Student: The target is a rhodanese-related sulfurtransferase from Bacillales: MDILNWLEHWFHNNCNGDWEHCHGIRIGTLDNPGWCVEISLFETYLEDSPFRNVKIERSNDDWIHCTAEDNVFKGYGGVKNLEEILNIFRKWASG

The starting nanobody is: EVQLVESGGGLVQAGGSLGLSCSASGLTDTIKLMGWYRQAPGKQREFVARITDKGRTNYADTVKGRFTISRDNAKNTVYLQMNSLKPEDTAVYYCSSFTGEGETYWGQGTLVTVSS

A model of the two together, with the target as the first chain:
């Protein structure tokens, strides 16, 4: 299953008429440039689950920083790293 | 082959109670979420209740205080106890399972009819 289809399934499984309005998923851009991914974990099966922080630095344009503090997954990366950030989340959410 | 089998549907009078169960087979991974949805004639399928592998529950506002979801992780079975039933609860009830790995699995549905 490709990453976007997987994310749609994950998102839909957390929808309850309220969560998707108050929490949800946000994907945006950074000034550096790069990508920012924020996914609320509150009321999901990932709430309070341990996450091993990820820090990968390959070059100025190829880097990833992921954390899951205060029940928010936060993934930051370079311009080519959006899919990779989402796959890091997927691997954790599937484990 | 993954199979989800619902049971317990039927006809019940308003104010009555009914228990549903759903067994999942053919899954090797931990089922992260098990849930119940329902679809009344002419309406979209709507969320009813969900329970995580750690026992955290969520309910639709329309059923809070009347319905209770539970699960038996050893049997990969989810239950829905429905109390104080109303005619508006009449629907086909569908079981769902999500392992976190792929697609959502659905049962074939069980009909619940609440008569006045």
């Amino acid at each position: 299953m490709d990453i976007l289809n997987w994310l749609e399934h994950w998102f839909h499984n957390n929808c309850n008429g309220d969560w998707e309005h108050c929490h949800g998923i946000r994907i945006g851009t950074l000034d550096n440039p790069g990508w920012c991914v924020e996914i609320s974990l509150f009321e999901t099966y990932l709430e309070d689950s341990p996450f091993r922080n990820v820090k990968i630095e390959r070059s100025n344009d190829d880097w990833i920083h992921c954390t899951a503090e205060d029940n928010v997954f936060k993934g930051y990366g370079g311009v080519k790293n959006l899919e990779e950030i989402l796959n890091i989340f997927r691997k954790w959410a599937s484990g | 082959e993954v199979q989800l089998v619902e049971s317990g549907g039927g006809l019940v009078q308003a104010g009555g109670s009914l228990g549903l169960s759903c067994s999942a087979s053919g899954l090797t991974d931990t089922i992260k979420l098990m849930g119940w949805y329902r679809q009344a004639p002419g309406k979209q399928r709507e969320f009813v209740a969900r329970i995580t592998d750690k026992g955290r529950t969520n309910y639709a506002d329309t059923v809070k205080g009347r319905f209770t979801i539970s699960r038996d992780n050893a049997k990969n079975t989810v239950y829905l106890q429905m109390n104080s039933l109303k005619p508006e609860d009449t629907a086909v009830y569908y079981c769902s399972s999500f392992t976190g790995e792929g697609e959502t699995y659905w049962g074939q549905g069980t009909l619940v009819t609440v008569s006045s």

All structures and binding outcomes here are computed predictions, and none is measured in an experiment.

What does E103Y in CDR3 do, numbering sequentially along each chain?

Tutor: It makes no predicted difference. The binder's Glu103 only grazes the target's Met1 and His9. Tyrosine rests its ring against both, but the added contact brings no advantage here, so the starting design remains the current lead.

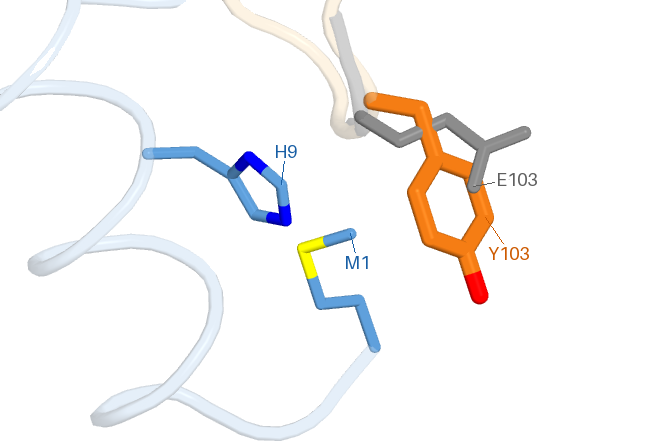
E103Y beside the target's Met1 and His9, with the old side chain gray, the new one orange and target residues blue. Throughout, dashed lines are the polar contacts of just the one model drawn; the discussion ignores those that don't recur across predictions.

Student: What about K54S, in CDR2?

Tutor: The prediction stays level. The binder's Lys54 hydrogen-bonds to the target's Ser49, whereas serine bonds to neighbouring Asp48, and the binder's Arg50 adds a bond to the backbone of target Asn14. One polar contact may simply substitute for another. Lysine stays.

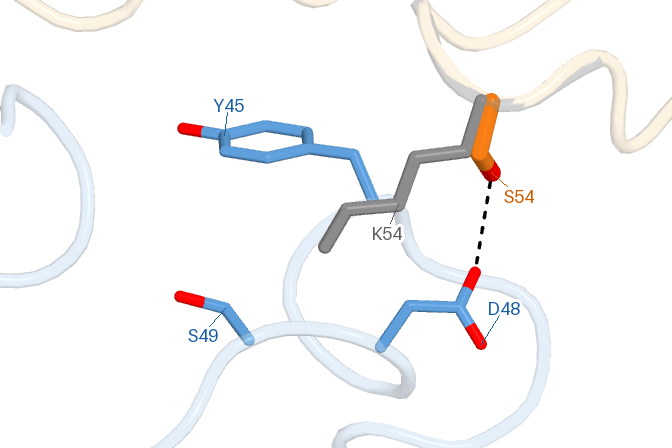
K54S with the target's Tyr45, Asp48 and Ser49.

Student: And E101Y, in CDR3?

Tutor: No predicted change, so it is not kept. The binder's Glu101 lies against the target's Ser94 and uses its backbone to hydrogen-bond to target Arg90. Tyrosine retains only the Ser94 contact, suggesting that the backbone bond is dispensable.

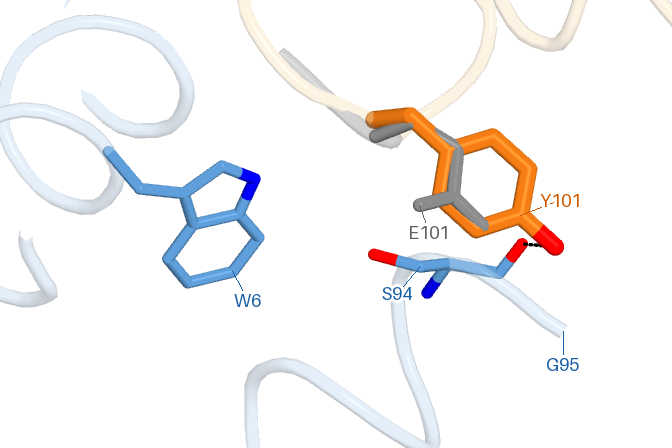
E101Y with the target's Trp6, Ser94 and Gly95.

Student: How does R56S in CDR2 fare?

Tutor: It is predicted to be neutral. The binder's Arg56 leans on the target's Glu43 and Glu47 and forms a salt bridge with the latter, while serine makes no lasting contact. The contacts do not explain why giving all that up costs nothing. Arginine stays.

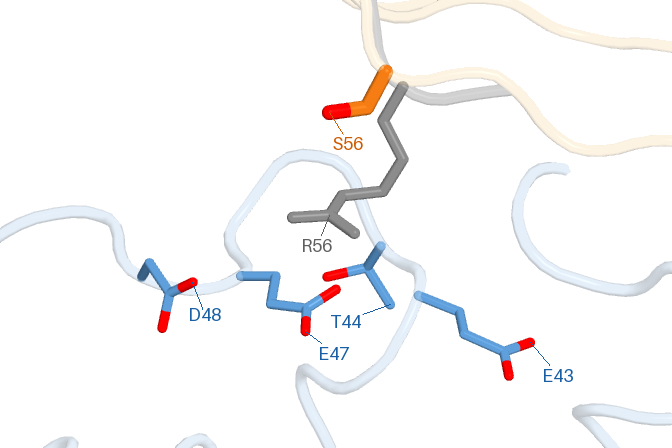
R56S with the target's Glu43, Thr44, Glu47 and Asp48.

Student: What happens with T104A, in CDR3?

Tutor: Neither a predicted gain nor a loss. Alanine lacks the hydroxyl of the binder's Thr104, and the hydrogen bond to the target's Asn13 goes. The binder's Leu33 also leaves Asn13, while its Arg50 switches from the target backbone at Asn13 and Cys15 to that at Asn14 and Glu43, perhaps compensating. The current lead is unchanged.

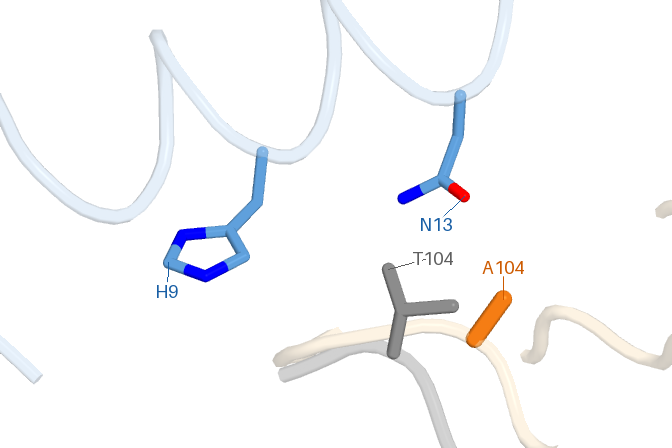
T104A with the target's His9 and Asn13.

Student: What comes of N58S, in CDR2?

Tutor: A predicted gain. The binder's Asn58 only brushes the target's Asn16 and Glu43, but serine forms a hydrogen bond with Asn16. The shorter side chain seems to put its hydroxyl at a suitable distance from this loop residue. The mutation joins the current lead.

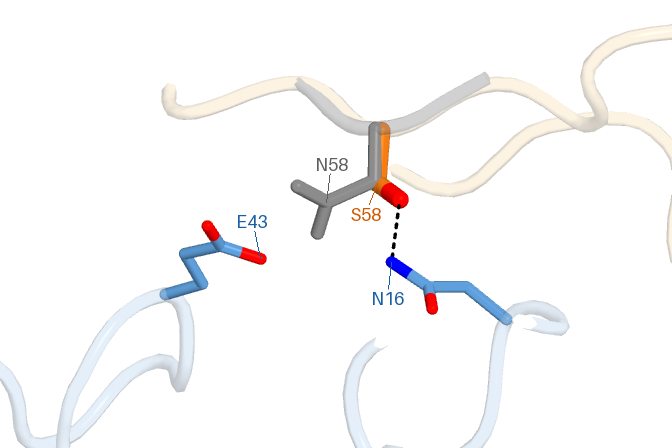
N58S with the target's Asn16 and Glu43.

Student: With that in place, what does E101T do in CDR3?

Tutor: The prediction holds steady. In the current lead, Glu101 forms a salt bridge with the target's Arg90, and both touches and hydrogen-bonds to target Ser94. The shorter, uncharged threonine merely skims those residues and target Trp6. Glutamate stays, though its bonds may add little, as often happens when water competes for polar groups.

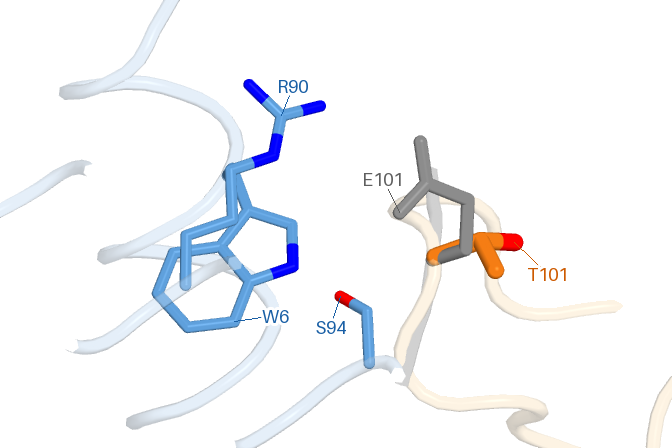
E101T with the target's Trp6, Arg90 and Ser94.

Student: And F98S, also in CDR3?

Tutor: That gives a predicted loss. The binder's Phe98 nestles among the target's His9, Trp10, Asn13 and Tyr45, spanning a helix and a loop. Serine keeps just a faint contact with Asn13. A small polar group probably leaves this largely aromatic patch unfilled, so phenylalanine is retained.

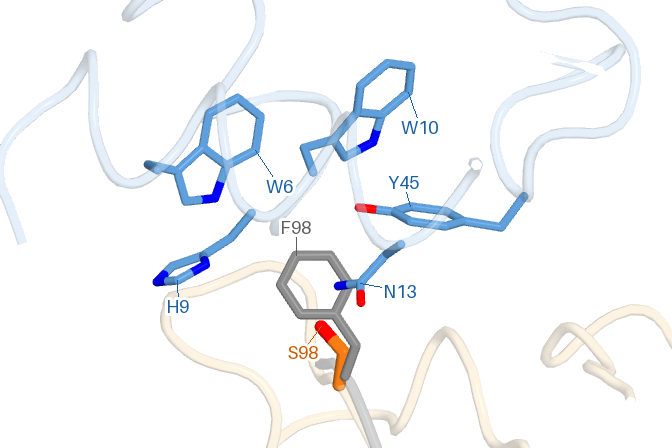
F98S with the target's Trp6, His9, Trp10, Asn13 and Tyr45.

Student: What about G102L in the same loop?

Tutor: It is a predicted loss too, and is dropped. The binder's Gly102 sits lightly by the target's Met1, Trp6, His9 and Arg90. Leucine presses against Met1 and His9, but the binder's Glu101 stops resting on target Ser94. The loop may need glycine's small size or flexibility more than extra contact.

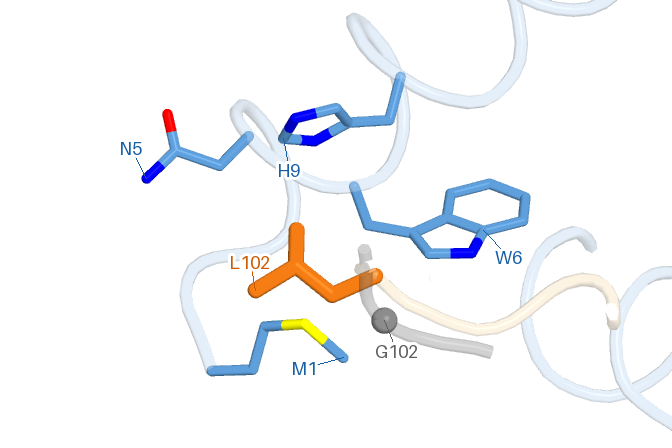
G102L with the target's Met1, Asn5, Trp6 and His9.

Student: How does K32V in CDR1 turn out?

Tutor: The round ends in a predicted loss. The binder's Lys32 lies along the target's Tyr45 and hydrogen-bonds to the backbone of target Gly95. Valine still meets Tyr45 but has no amino group for that bond, and the binder's Phe98 loses contact with target His9. Lysine stays, its reach and polar tip apparently useful.

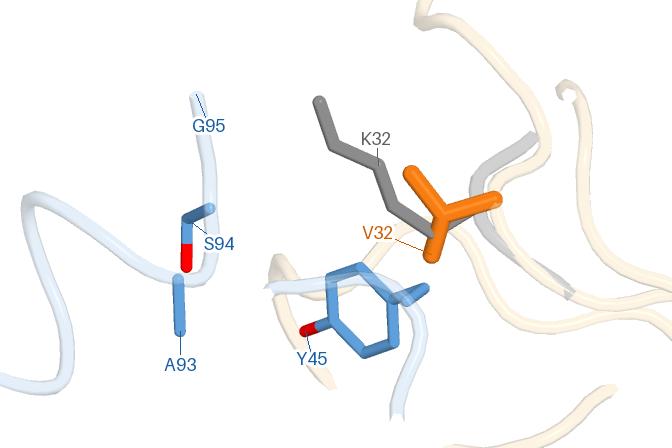
K32V with the target's Tyr45, Ala93, Ser94 and Gly95.

Student: D53K reverses a charge in CDR2. What follows?

Tutor: No predicted change. The binder's Asp53 hardly reaches the target's Tyr45, and lysine finds no stable partner. Elsewhere, the binder's Lys32 meets target Ser94, and the backbone of binder Gly102 bonds to target His9. Against that, binder Lys54 loses its bond to target Ser49, and binder Glu101 eases off Ser94. These shifts may cancel, and the mutation is left behind.

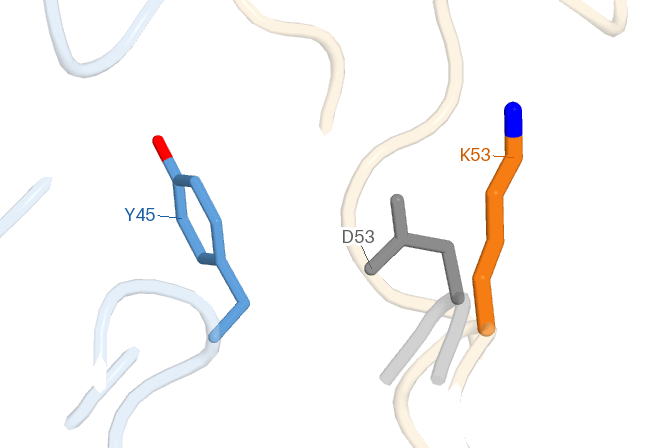
D53K with the target's Tyr45.

Student: And D53Y at that position?

Tutor: Again the prediction is about even. Tyrosine turns aspartate's glancing contact with the target's Tyr45 into a close one, and the binder's Lys32 gains a hydrogen bond to the backbone of target Ser94. With acidic, basic and aromatic residues faring alike, this position looks tolerant. Aspartate stays.

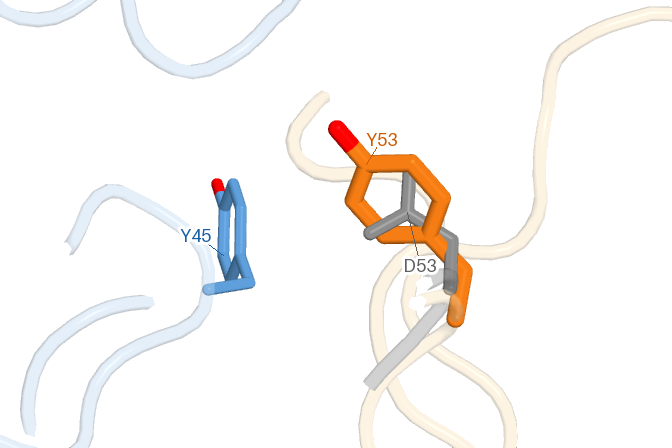
D53Y with the target's Tyr45.

Student: What does S58Y do in CDR2?

Tutor: It brings a predicted loss. The hydrogen bond from the binder's Ser58 to the target's Asn16 disappears. Tyrosine settles against target Glu43 instead, and the binder's Arg56 loses its own contact there. Since serine outperforms both asparagine and tyrosine, a small polar residue seems to fit best, and it stays.

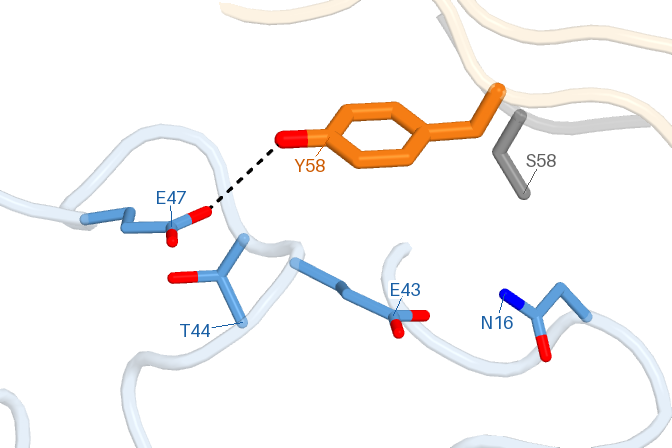
S58Y with the target's Asn16, Glu43, Thr44 and Glu47.

Student: How about G100S, in CDR3?

Tutor: A loss is predicted, so glycine remains. The backbone of the binder's Gly100 hydrogen-bonds to the target's Trp6 and Ser94. Serine keeps the Ser94 bond and sits against that residue, but loses Trp6. The binder's Gly102 gains a backbone bond to target His9, while its Glu101 no longer rests on Ser94. Even a small side chain may disturb the backbone's fit here.

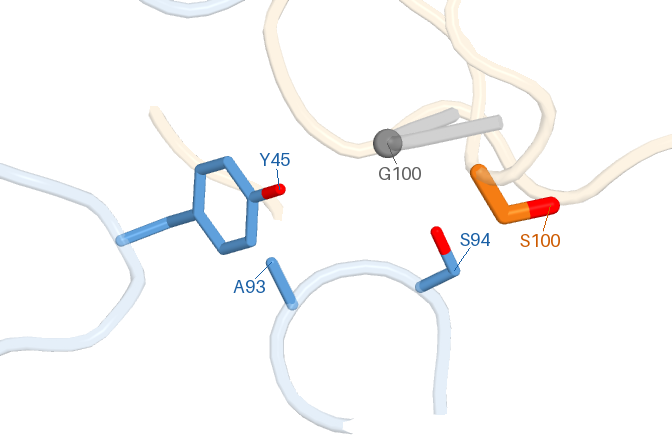
G100S with the target's Tyr45, Ala93 and Ser94.

Student: Back in CDR1, what does K32L give?

Tutor: A predicted loss, and it is discarded. Like valine, leucine keeps lysine's contact with the target's Tyr45 but cannot bond to target Gly95. The binder's Phe98 and Glu101 also lose their close fit with target His9 and Ser94, respectively. Both replacements suggest that hydrophobic contact alone is not enough at this position.

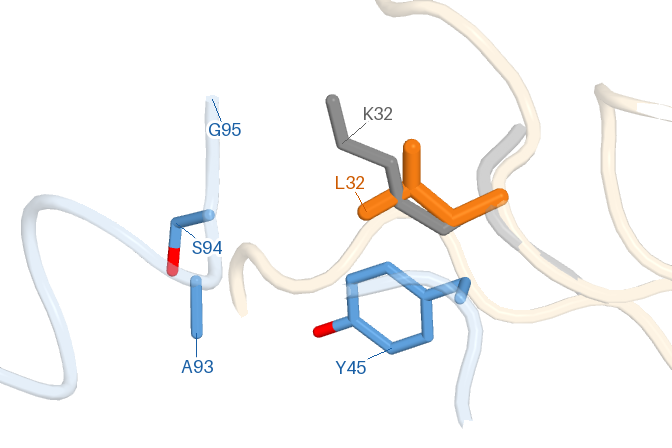
K32L with the target's Tyr45, Ala93, Ser94 and Gly95.

Student: And T104G, in CDR3?

Tutor: The predicted result is a tie. Glycine gives up threonine's hydrogen bond to the target's Asn13 and makes no persistent contact. The binder's Phe98 slips from target His9, while its Arg56 gains a salt bridge with target Asp48. Threonine is kept, though alanine and glycine both suggest its bond is optional.

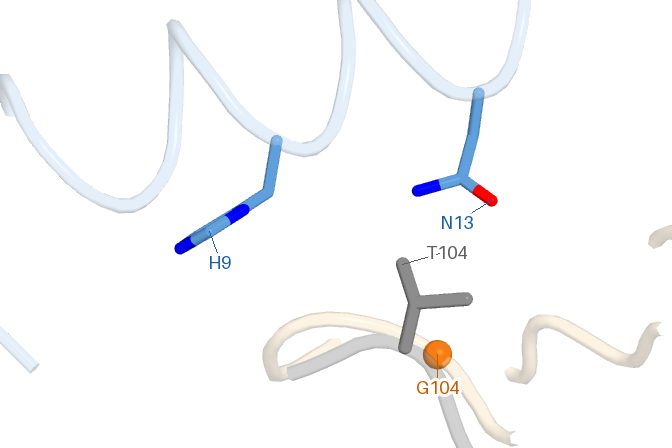
T104G with the target's His9 and Asn13.

Student: What happens with L33D, in CDR1?

Tutor: It yields a predicted gain and enters the current lead. The binder's Leu33 rests against the target's Asn13 and Tyr45. Aspartate preserves the Tyr45 contact and hydrogen-bonds to Asn13, whose amide is a natural donor for a carboxylate. The binder's Lys54 also gains a bond to the Tyr45 backbone, and its Arg56 a salt bridge with target Asp48.

In exchange, binder Arg50 loses its bond to the backbone of target Cys15, binder Ser58 its bond to target Asn16, and binder Glu101 its close fit with target Ser94. The new polar network presumably outweighs these.

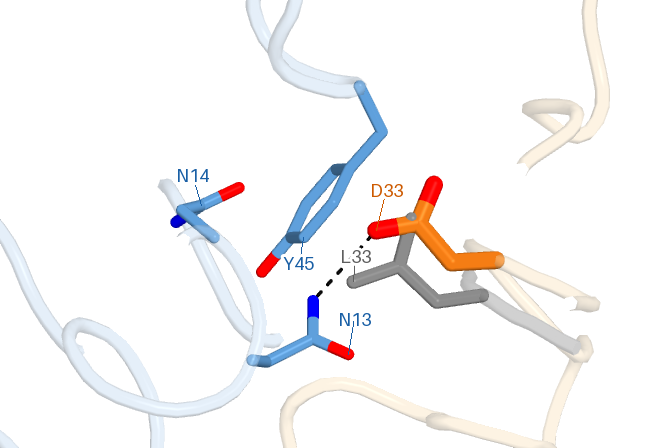
L33D with the target's Asn13, Asn14 and Tyr45.

Student: On that background, how does K54D in CDR2 fare?

Tutor: The prediction is essentially unchanged. The binder's Lys54 bonds to the target's Ser49 and Tyr45 backbone, whereas aspartate only grazes target Glu47. The target's His9 gains a bond from the backbone of binder Gly102 and loses contact with binder Glu103. Lysine stays, but as with serine earlier, its bonds appear replaceable.

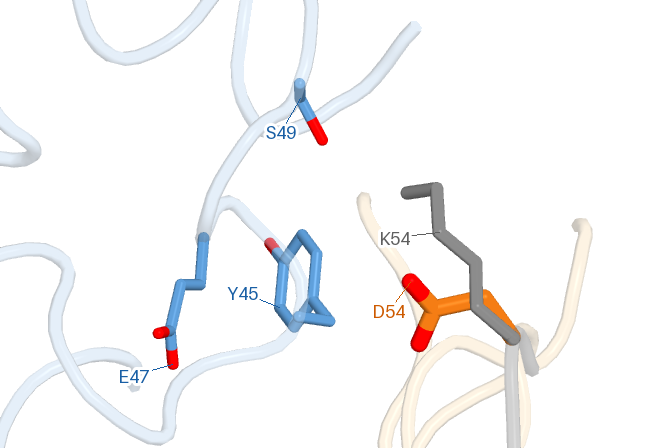
K54D with the target's Tyr45, Glu47 and Ser49.

Student: What does E103Y in CDR3 do to the current lead?

Tutor: This time it is a predicted gain, and it is kept. The binder's Glu103 now lies against the target's His9. Tyrosine rests on target Met1 instead, a good hydrophobic partner for a ring, and the backbone of binder Gly102 bonds to His9. That bond also appears in rounds without a gain, so it is unlikely to be the whole reason. The same mutation is neutral in the starting design, so its value seems to depend on N58S, L33D or both.

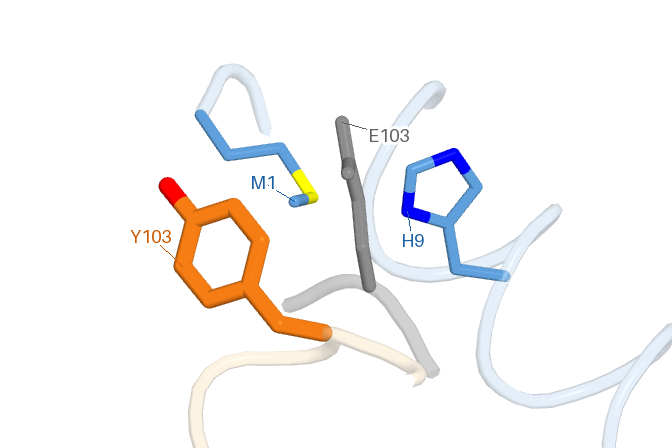
E103Y with the target's Met1 and His9.

Student: Which design comes out best overall?

Tutor: The one carrying L33D, N58S and E103Y. It is predicted to be far better than the start, with a confidently modelled interface: EVQLVESGGGLVQAGGSLGLSCSASGLTDTIKDMGWYRQAPGKQREFVARITDKGRTSYADTVKGRFTISRDNAKNTVYLQMNSLKPEDTAVYYCSSFTGEGYTYWGQGTLVTVSS

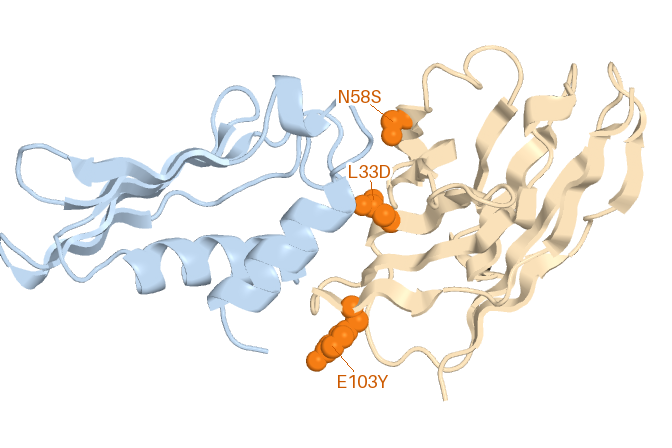
The final complex, with the target pale blue, the binder pale orange and the side chains from L33D, N58S and E103Y as orange spheres.

Student: So what does this target want from a binder?

Tutor: The predictions favor an aromatic ring at binder position 98, filling the patch formed by the target's His9, Trp10, Asn13 and Tyr45. In CDR1 they favor residues that touch Tyr45 while also making a hydrogen bond: the binder's Lys32 to the backbone of target Gly95, and its Asp33 to target Asn13. Small, polar serine is preferred at binder position 58, although its bond to target Asn16 is absent from the final model. With these present, tyrosine at 103 is favored against target Met1.

The binder's Phe47, Arg50 and Thr52 also contact the target, but no mutation tests them. Its positions 53, 54, 56, 101 and 104 tolerate the replacements tried, even when hydrogen bonds or salt bridges vanish. The predictions argue against swapping the binder's Phe98 for a small polar residue, making its Lys32 purely hydrophobic, putting a bulky ring at 58, or adding side chains to its Gly100 and Gly102, where the backbone itself bonds to the target.